# Antibody changes at the surface of a bacterial glycosyl transferase

The target was a bacterial glycosyl transferase family protein.

Target sequence: MNIEKKDYLVSIIMPCFNSEKYISEAIESVLKQTYSNFELIIIDDNSTDSTLKIINSFRDNRITIISFDENQGAGVARNKGIEVANGRFIAFLDSDDLWSKNKLEAQIKFMLDNNYHLTYSYYQCFDKKWN

Starting antibody Fv, numbered sequentially along each chain: VH: EVQLVESGGGLIQPGGSLRLSCAASGLDFSALNMSWVRQAPGKGLEWVSVIFNNGVTYYADSVKGRFTISRDNSKNTLYLQMNSLRAEDTAVYYCARLGFRKASWGQGTLVTVSS VL: DIQMTQSPSSLSASVGDRVTITCQASQDIDGALNWYQQKPGKAPKLLIYDASTLQTGVPSRFSGSGSGTDFTFTISSLQPEDIATYYCQQHDSHSQTFGQGTRLEIK

The predicted pose of the binder on its target:
Amino acid sequence: MNIEKKDYLVSIIMPCFNSEKYISEAIESVLKQTYSNFELIIIDDNSTDSTLKIINSFRDNRITIISFDENQGAGVARNKGIEVANGRFIAFLDSDDLWSKNKLEAQIKFMLDNNYHLTYSYYQCFDKKWN
Amino acid sequence: EVQLVESGGGLIQPGGSLRLSCAASGLDFSALNMSWVRQAPGKGLEWVSVIFNNGVTYYADSVKGRFTISRDNSKNTLYLQMNSLRAEDTAVYYCARLGFRKASWGQGTLVTVSS
Amino acid sequence: DIQMTQSPSSLSASVGDRVTITCQASQDIDGALNWYQQKPGKAPKLLIYDASTLQTGVPSRFSGSGSGTDFTFTISSLQPEDIATYYCQQHDSHSQTFGQGTRLEIK
């Protein structure tokens, strides 16, 4: 019996602005996820610090970088990410937040068990910064 | 505004080769998965191929081994190399962005495979 | 590849009629189904995505429903400008296959 495994692409949208202190750890927390079928869409909102340099130092073909020519705010950055997203599911991660290793795996299971078609990342849920 | 402009169609003999191009503007091309869809005269739409933003490719069974999709992100251009052409490959070929919730299509370019 | 079977292949109806087109997937695709309209000589236009959500600017007489393997597209009151061929398209897999199309004509 061949049951087709559904391996959904997740588009992770990360707006960032002047996040040089945090962006590296945020990106690493995504790259270390146990659920690996994702694209990370980083929207640089015209950062003036080392944020973009740090982002460009990552060599993972799942990362897509879009830089604005002027600061337009987090809402506009999120909307751009949604516009270019290729994934079945959409998740959001701020550039100063971290995900636990199993975050995507758990979230995907939850959404599939409840038949959700479009999902925003679940930020609150945390007794701690990680959760 | 999004524009997808195909070129490279024409008349070719069976067994021949053509390369189609699609020039894209008005969208973040390097971020998007891009597709070819064809339509034989008087017939329905047939999905042909997709290339993901990370370079991964997939093909319809009818073209596997004969067609190669590729992209040049520095030129915002999508390509379809078509080899070993057959009469049943005769169609209008559309360049498309087939998002789950949003779609963009070119005007199409005609490929005719005939003796 | 997931096979998409539309029914009927063609139909004629009068202005004001309710029109129904069905689409069946060869396997469960959840709600990952879009409906396109194509007028002669034109590229297809997305009308409905994810089975039931109308694209911006699409008239409310168009609707879609279904999940799993069985899907329905409805025009509640046919208008002369609705003459076209209609296609379902699945996007559950990377090979985003189309139904064979339904040619709609006005009597």

Every structure and binding outcome below came from prediction, not from measurement.

## The heavy-chain loops and their light-chain neighbours

Round 1 made heavy-chain R101->S in CDR-H3, where the arginine had hydrogen-bonded to the backbone of target R88. Predicted affinity decreased sharply against the starting design, the initial reference. The variant could not be placed reliably on the target. Serine was probably too short for a bond that this starting interface relied on.

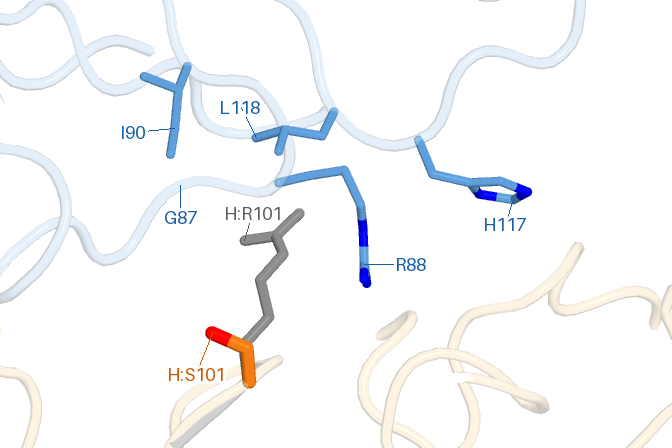
Heavy-chain R101->S overlaid on the reference pose near target R88, with the old side chain gray, the new one orange and target residues blue. Here and below, any dashes link polar atoms that lie close in one sampled model; only those that persist from model to model count as bonds in the text.

Round 2 combined heavy-chain A31->I/R101->E with light-chain G31->R. A31 had rested against target V84 and made a backbone hydrogen bond to N86, R101 had reached target R88, and G31 had no steady partner. The variant came out far behind in the prediction, without a dependable binding mode. Crowding near V84 or either charge change could have been responsible.

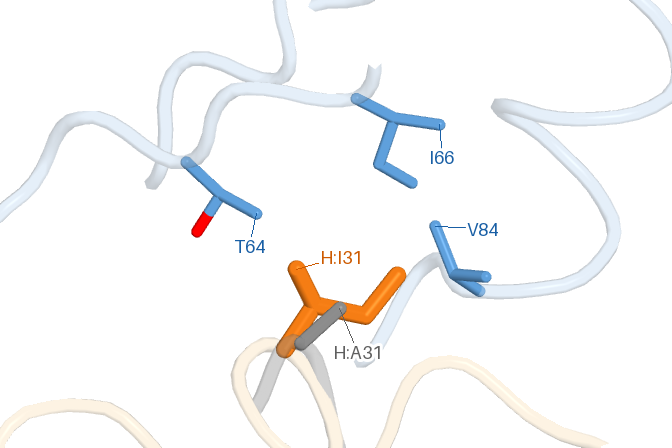
Heavy-chain A31->I overlaid on the reference pose beside target T64, I66 and V84.

Round 3 tried heavy-chain D28->R with light-chain I29->L/G31->D. D28 had lain against target I66 and V84 and formed a salt bridge with K80, whereas I29 only grazed target K6 and G31 was free. This design underperformed badly in silico, and its placement was uncertain. Arginine may have repelled K80, although that change was not isolated.

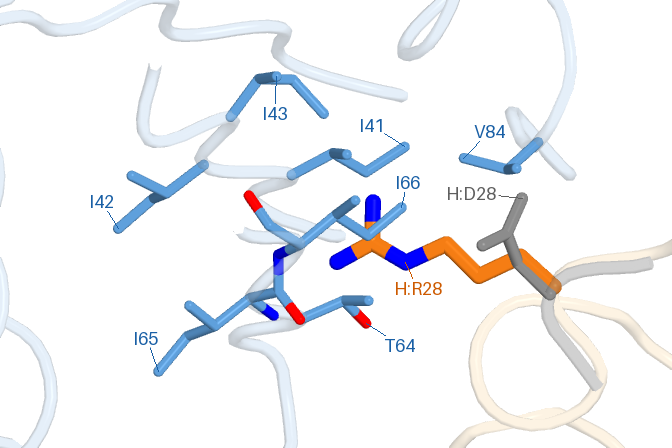
Heavy-chain D28->R overlaid on the reference pose near target I66 and V84.

Round 4 joined heavy-chain N53->G to light-chain G31->A/A32->S. N53, in CDR-H2, had hydrogen-bonded to target E39 and T64; of the light-chain pair, only A32 brushed target R88. The set was predicted to be strongly deleterious. No trustworthy complex emerged, plausibly because glycine has no side chain to supply those bonds.

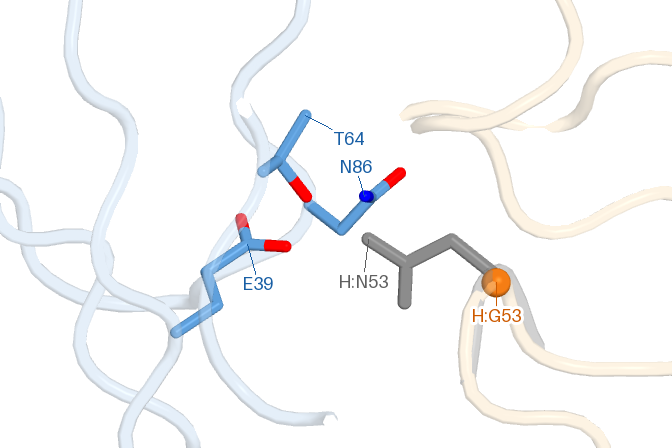
Heavy-chain N53->G overlaid on the reference pose beside target E39 and T64.

Round 5 made heavy-chain N33->L/N54->L. N33 had met target N86 through packing and a backbone hydrogen bond, and N54 had leaned on target N61. Predicted affinity decreased greatly, leaving the new contacts unresolved. Leucine resembles asparagine in size but lacks its polar amide, so it probably suited this polar patch poorly.

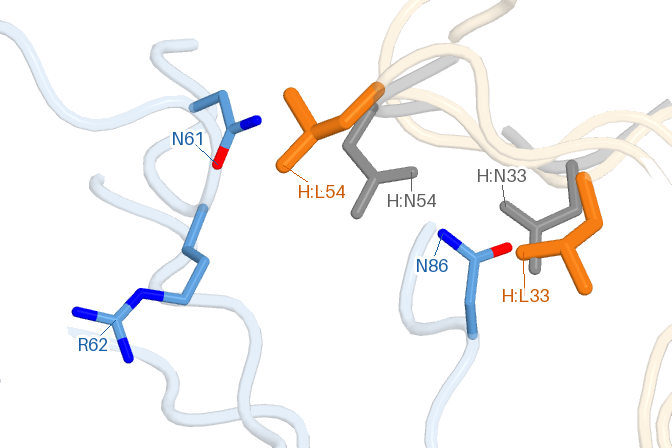
Heavy-chain N33->L/N54->L overlaid on the reference pose near target N61 and N86.

Round 6 introduced heavy-chain D28->T/A31->G in CDR-H1. Both original residues had touched target V84, with D28 also paired to K80. The variant fell far behind in the prediction and had no reliable orientation. Losing the negative charge, the alanine methyl group or both may have loosened the loop's hold on this target helix.

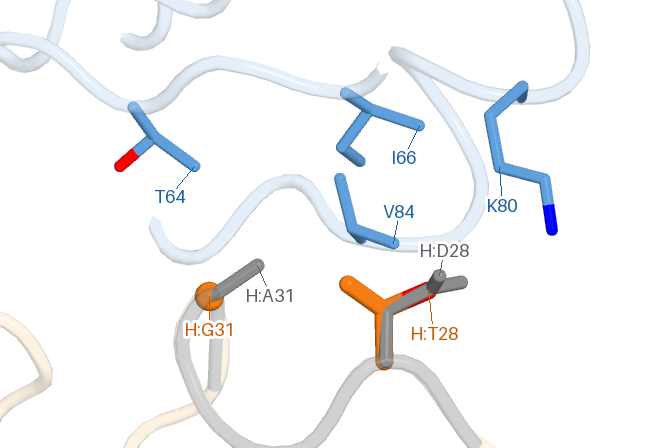
Heavy-chain D28->T/A31->G overlaid on the reference pose near target K80 and V84.

## The base of CDR-H3 and the surface around target R88

Round 7 tested heavy-chain R97->M alone, replacing a hydrogen bond donor to the backbone of target E83. The change was predicted to be highly deleterious, and the complex could not be modelled with confidence. Methionine offers length without arginine's charge or donor groups, suggesting that the polar tip mattered.

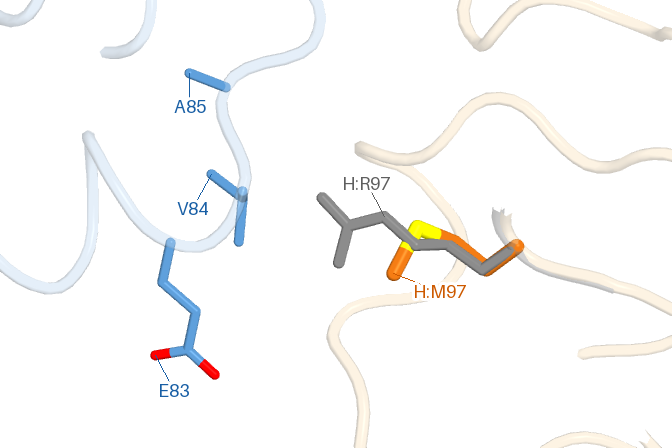
Heavy-chain R97->M overlaid on the reference pose beside target E83, V84 and A85.

Round 8 paired heavy-chain R97->Q with light-chain D50->R. R97 had bonded to the target E83 backbone, while D50 had lightly touched target R88. The pair underperformed by a wide margin in silico, so the starting design remained the reference. The new contacts were uncertain, but glutamine may have fallen short of E83, and the added arginine may have repelled R88.

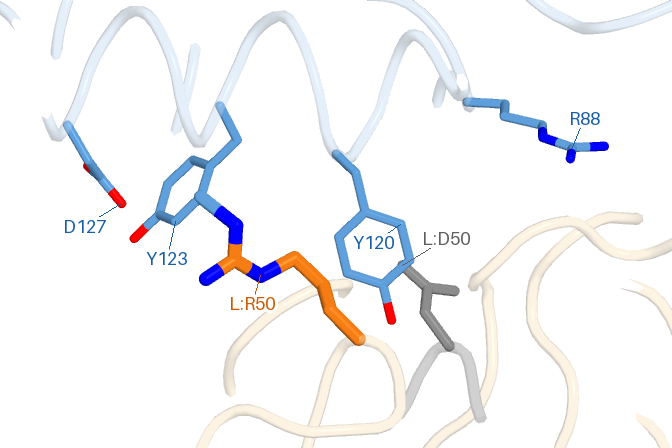
Light-chain D50->R with target R88, Y120, Y123 and D127.

Round 9 combined heavy-chain D28->E with light-chain G31->D/H91->D. D28 had paired with target K80 while sitting near the like-charged E83, G31 had lacked a partner, and H91 had hydrogen-bonded to target R88. The variant came out ahead in the prediction and became the reference.

Both new light-chain aspartates formed salt bridges with target R88. Heavy-chain E28 retained its contacts with target I66, K80 and V84 without the close approach to E83. Elsewhere in the heavy chain, R97 gained a bond to the target A85 backbone, F100 reached target I90, and R101 lost its bond to R88. Better charge matching was the likely explanation, though no single change could be credited.

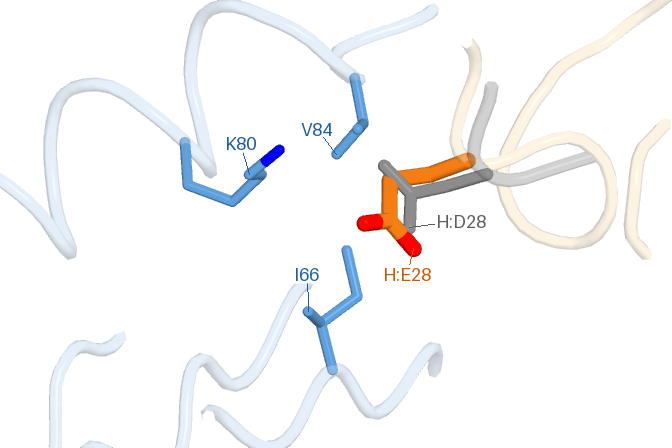
Heavy-chain D28->E beside target I66, K80 and V84.

## CDR-L1, CDR-H2 and the flanks of the site

Round 10 made heavy-chain R101->I and light-chain D28->L. R101 now had no steady contact, while this D28 had a salt bridge to target K5 and a backbone hydrogen bond to K6. Predicted affinity decreased. L28 made no lasting contact, I101 merely skimmed target I82 and I90, and light-chain D92 lost its packing against target Y8. Removing an acid beside the target's lysines plausibly contributed.

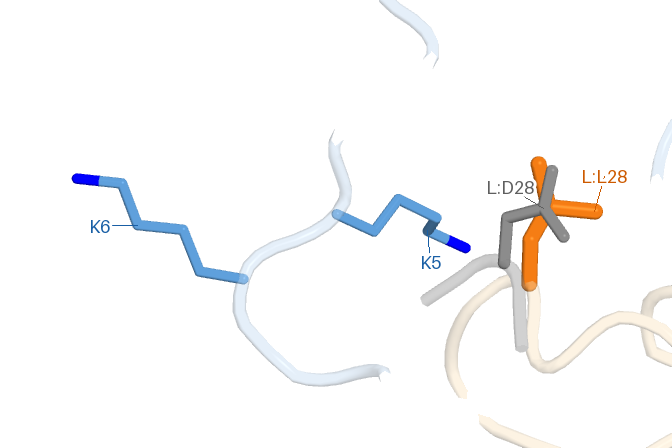
Light-chain D28->L near target K5 and K6.

Round 11 tested heavy-chain N53->D, altering the amide that had bonded to target E39 and T64. The design underperformed severely in silico and could not be positioned reliably. Aspartate keeps the shape but trades a hydrogen bond donor for a negative charge beside E39. Together with round 4, this pointed to a need for the donor.

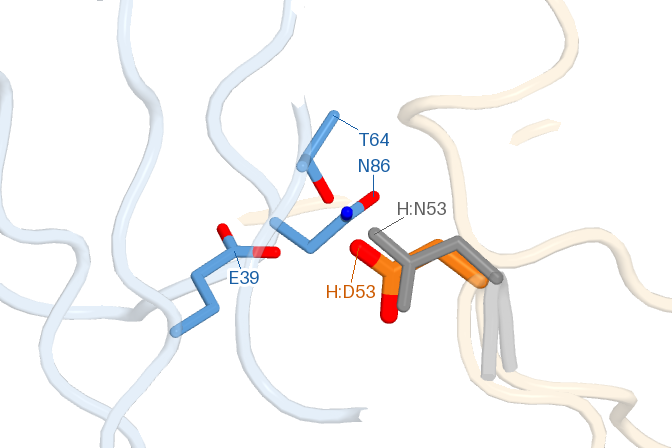
Heavy-chain N53->D overlaid on the reference pose beside target E39 and T64.

Round 12 brought together heavy-chain V56->N and light-chain D30->Y. V56 had no steady partner, and D30 had hydrogen-bonded to target Y8. The pair was predicted to be beneficial, and both changes entered the reference. Y30 settled against target M1, Y8 and L112, while N56 stayed free and heavy-chain F100 lost touch with target I90. Covering nonpolar surface with an aromatic ring seemed the likelier cause, but it was not tested separately.

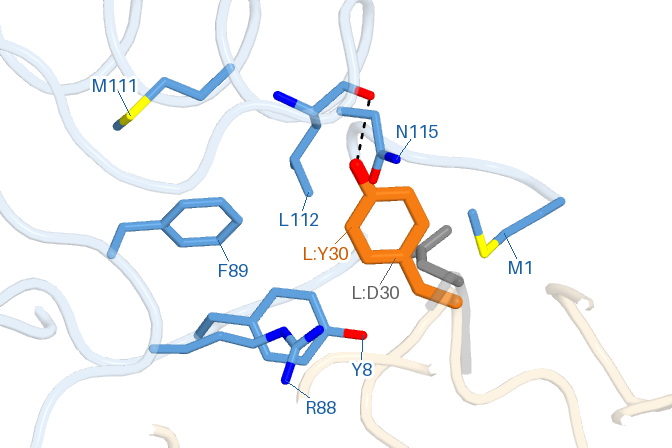
Light-chain D30->Y among target M1, Y8, L112 and N115.

## CDR-H3 and the adjoining light-chain loops

Round 13 made heavy-chain G99->V at a position with no steady target contact. The variant outperformed the reference in silico and replaced it. V99 packed against target N86, heavy-chain L27 met target E83, and heavy-chain R97 added a bond to the target V84 backbone, although heavy-chain E28 lost its V84 contact. Valine probably filled spare space and may have stiffened the loop.

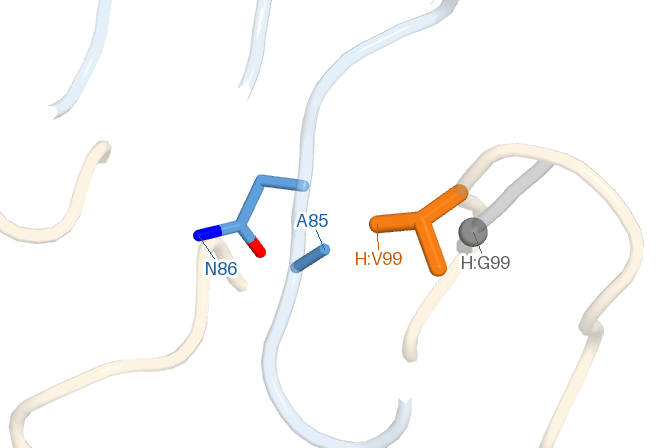
Heavy-chain G99->V beside target A85 and N86.

Round 14 paired heavy-chain R101->F with light-chain H94->Y; neither old residue had consistently touched the target. The changes were predicted to be neutral and were not kept. F101 only grazed target Y120 and Y94 found no partner, so the rings apparently added little buried surface.

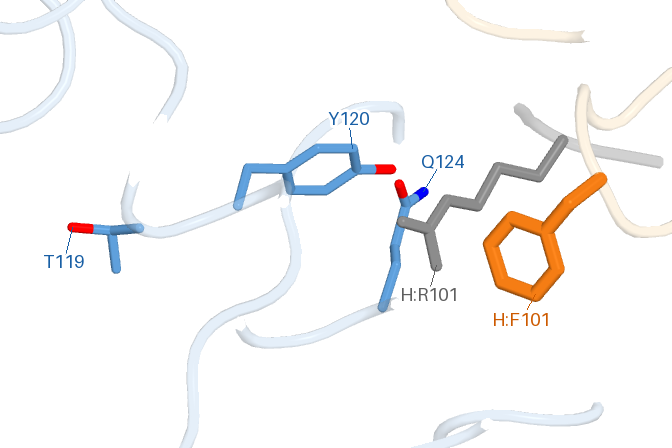
Heavy-chain R101->F near target T119, Y120 and Q124.

Round 15 tried heavy-chain R101->F/K102->S. R101 had been free, while K102 had hydrogen-bonded to the backbones of target I82 and E83. Predicted affinity decreased steeply. The antibody shifted, putting F101 against target Y8, Y35, I108 and L112, with S102 just reaching K109. Heavy-chain contacts from E28 to target K80, N53 to T64 and V99 to N86 were lost. Since F101 had been tolerated in round 14, removing the lysine was the likelier cause.

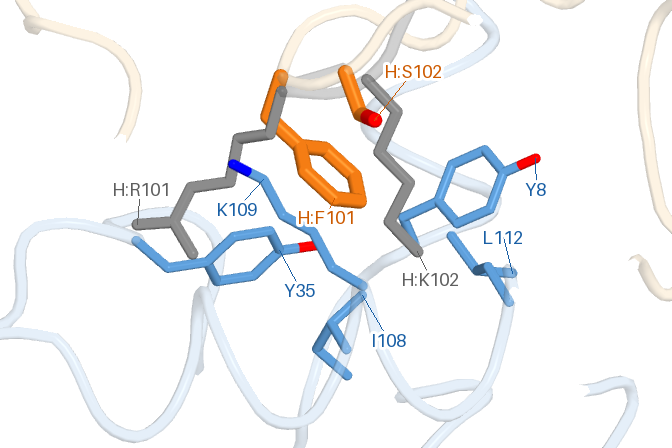
Heavy-chain R101->F/K102->S near target Y8, Y35 and K109, with the old binder overlaid on the new pose.

Round 16 combined heavy-chain K102->R with light-chain D31->G. K102 had held the target backbone at I82 and E83, and D31 had engaged target R88 and H117. The variant came out about level in the prediction, and the reference stood. R102 only brushed I82 and E83, as G31 did R88, while target H117 lost light-chain D50 and gained light-chain S67. The contacts did not explain why these losses cost so little.

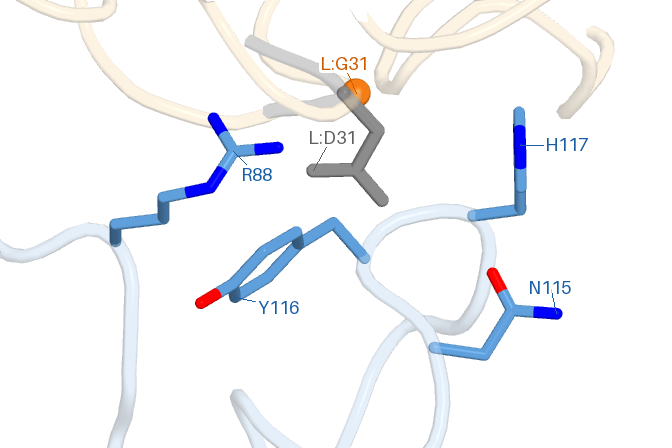
Light-chain D31->G near target R88 and H117.

## The interface as a whole

The best design came from round 13 and far outperformed the start in silico, with a confidently predicted interface. It carried heavy-chain D28->E/V56->N/G99->V and light-chain D30->Y/G31->D/H91->D.

Final sequence: VH: EVQLVESGGGLIQPGGSLRLSCAASGLEFSALNMSWVRQAPGKGLEWVSVIFNNGNTYYADSVKGRFTISRDNSKNTLYLQMNSLRAEDTAVYYCARLVFRKASWGQGTLVTVSS VL: DIQMTQSPSSLSASVGDRVTITCQASQDIYDALNWYQQKPGKAPKLLIYDASTLQTGVPSRFSGSGSGTDFTFTISSLQPEDIATYYCQQDDSHSQTFGQGTRLEIK

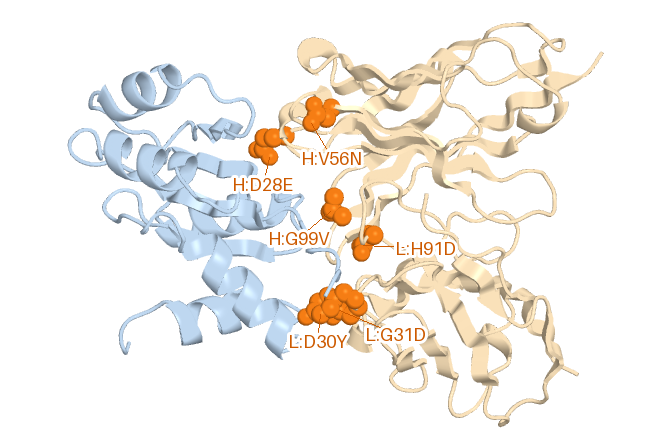
The whole final complex, with the target pale blue, the binder pale orange and side chains that differ from the start as orange spheres.

On the heavy chain, the predictions favored an amide at 53 for target E39 and T64, arginine at 97 for the target backbone from E83 to A85, and valine at 99 against target N86. Single changes supported each of these. Combined changes also suggested an acid at 28 facing target K80, a long basic residue at 102, and keeping A31, N33 and N54.

On the light chain, the predictions favored acids around target R88 at 50, 91 and perhaps 31, an acid at 28 near the target's N-terminal lysines, and tyrosine at 30 against target L112, though none was tested alone. They argued against placing like charges beside target E39, K80 or R88, removing donors to the target backbone, and trading established polar contacts for hydrophobic bulk.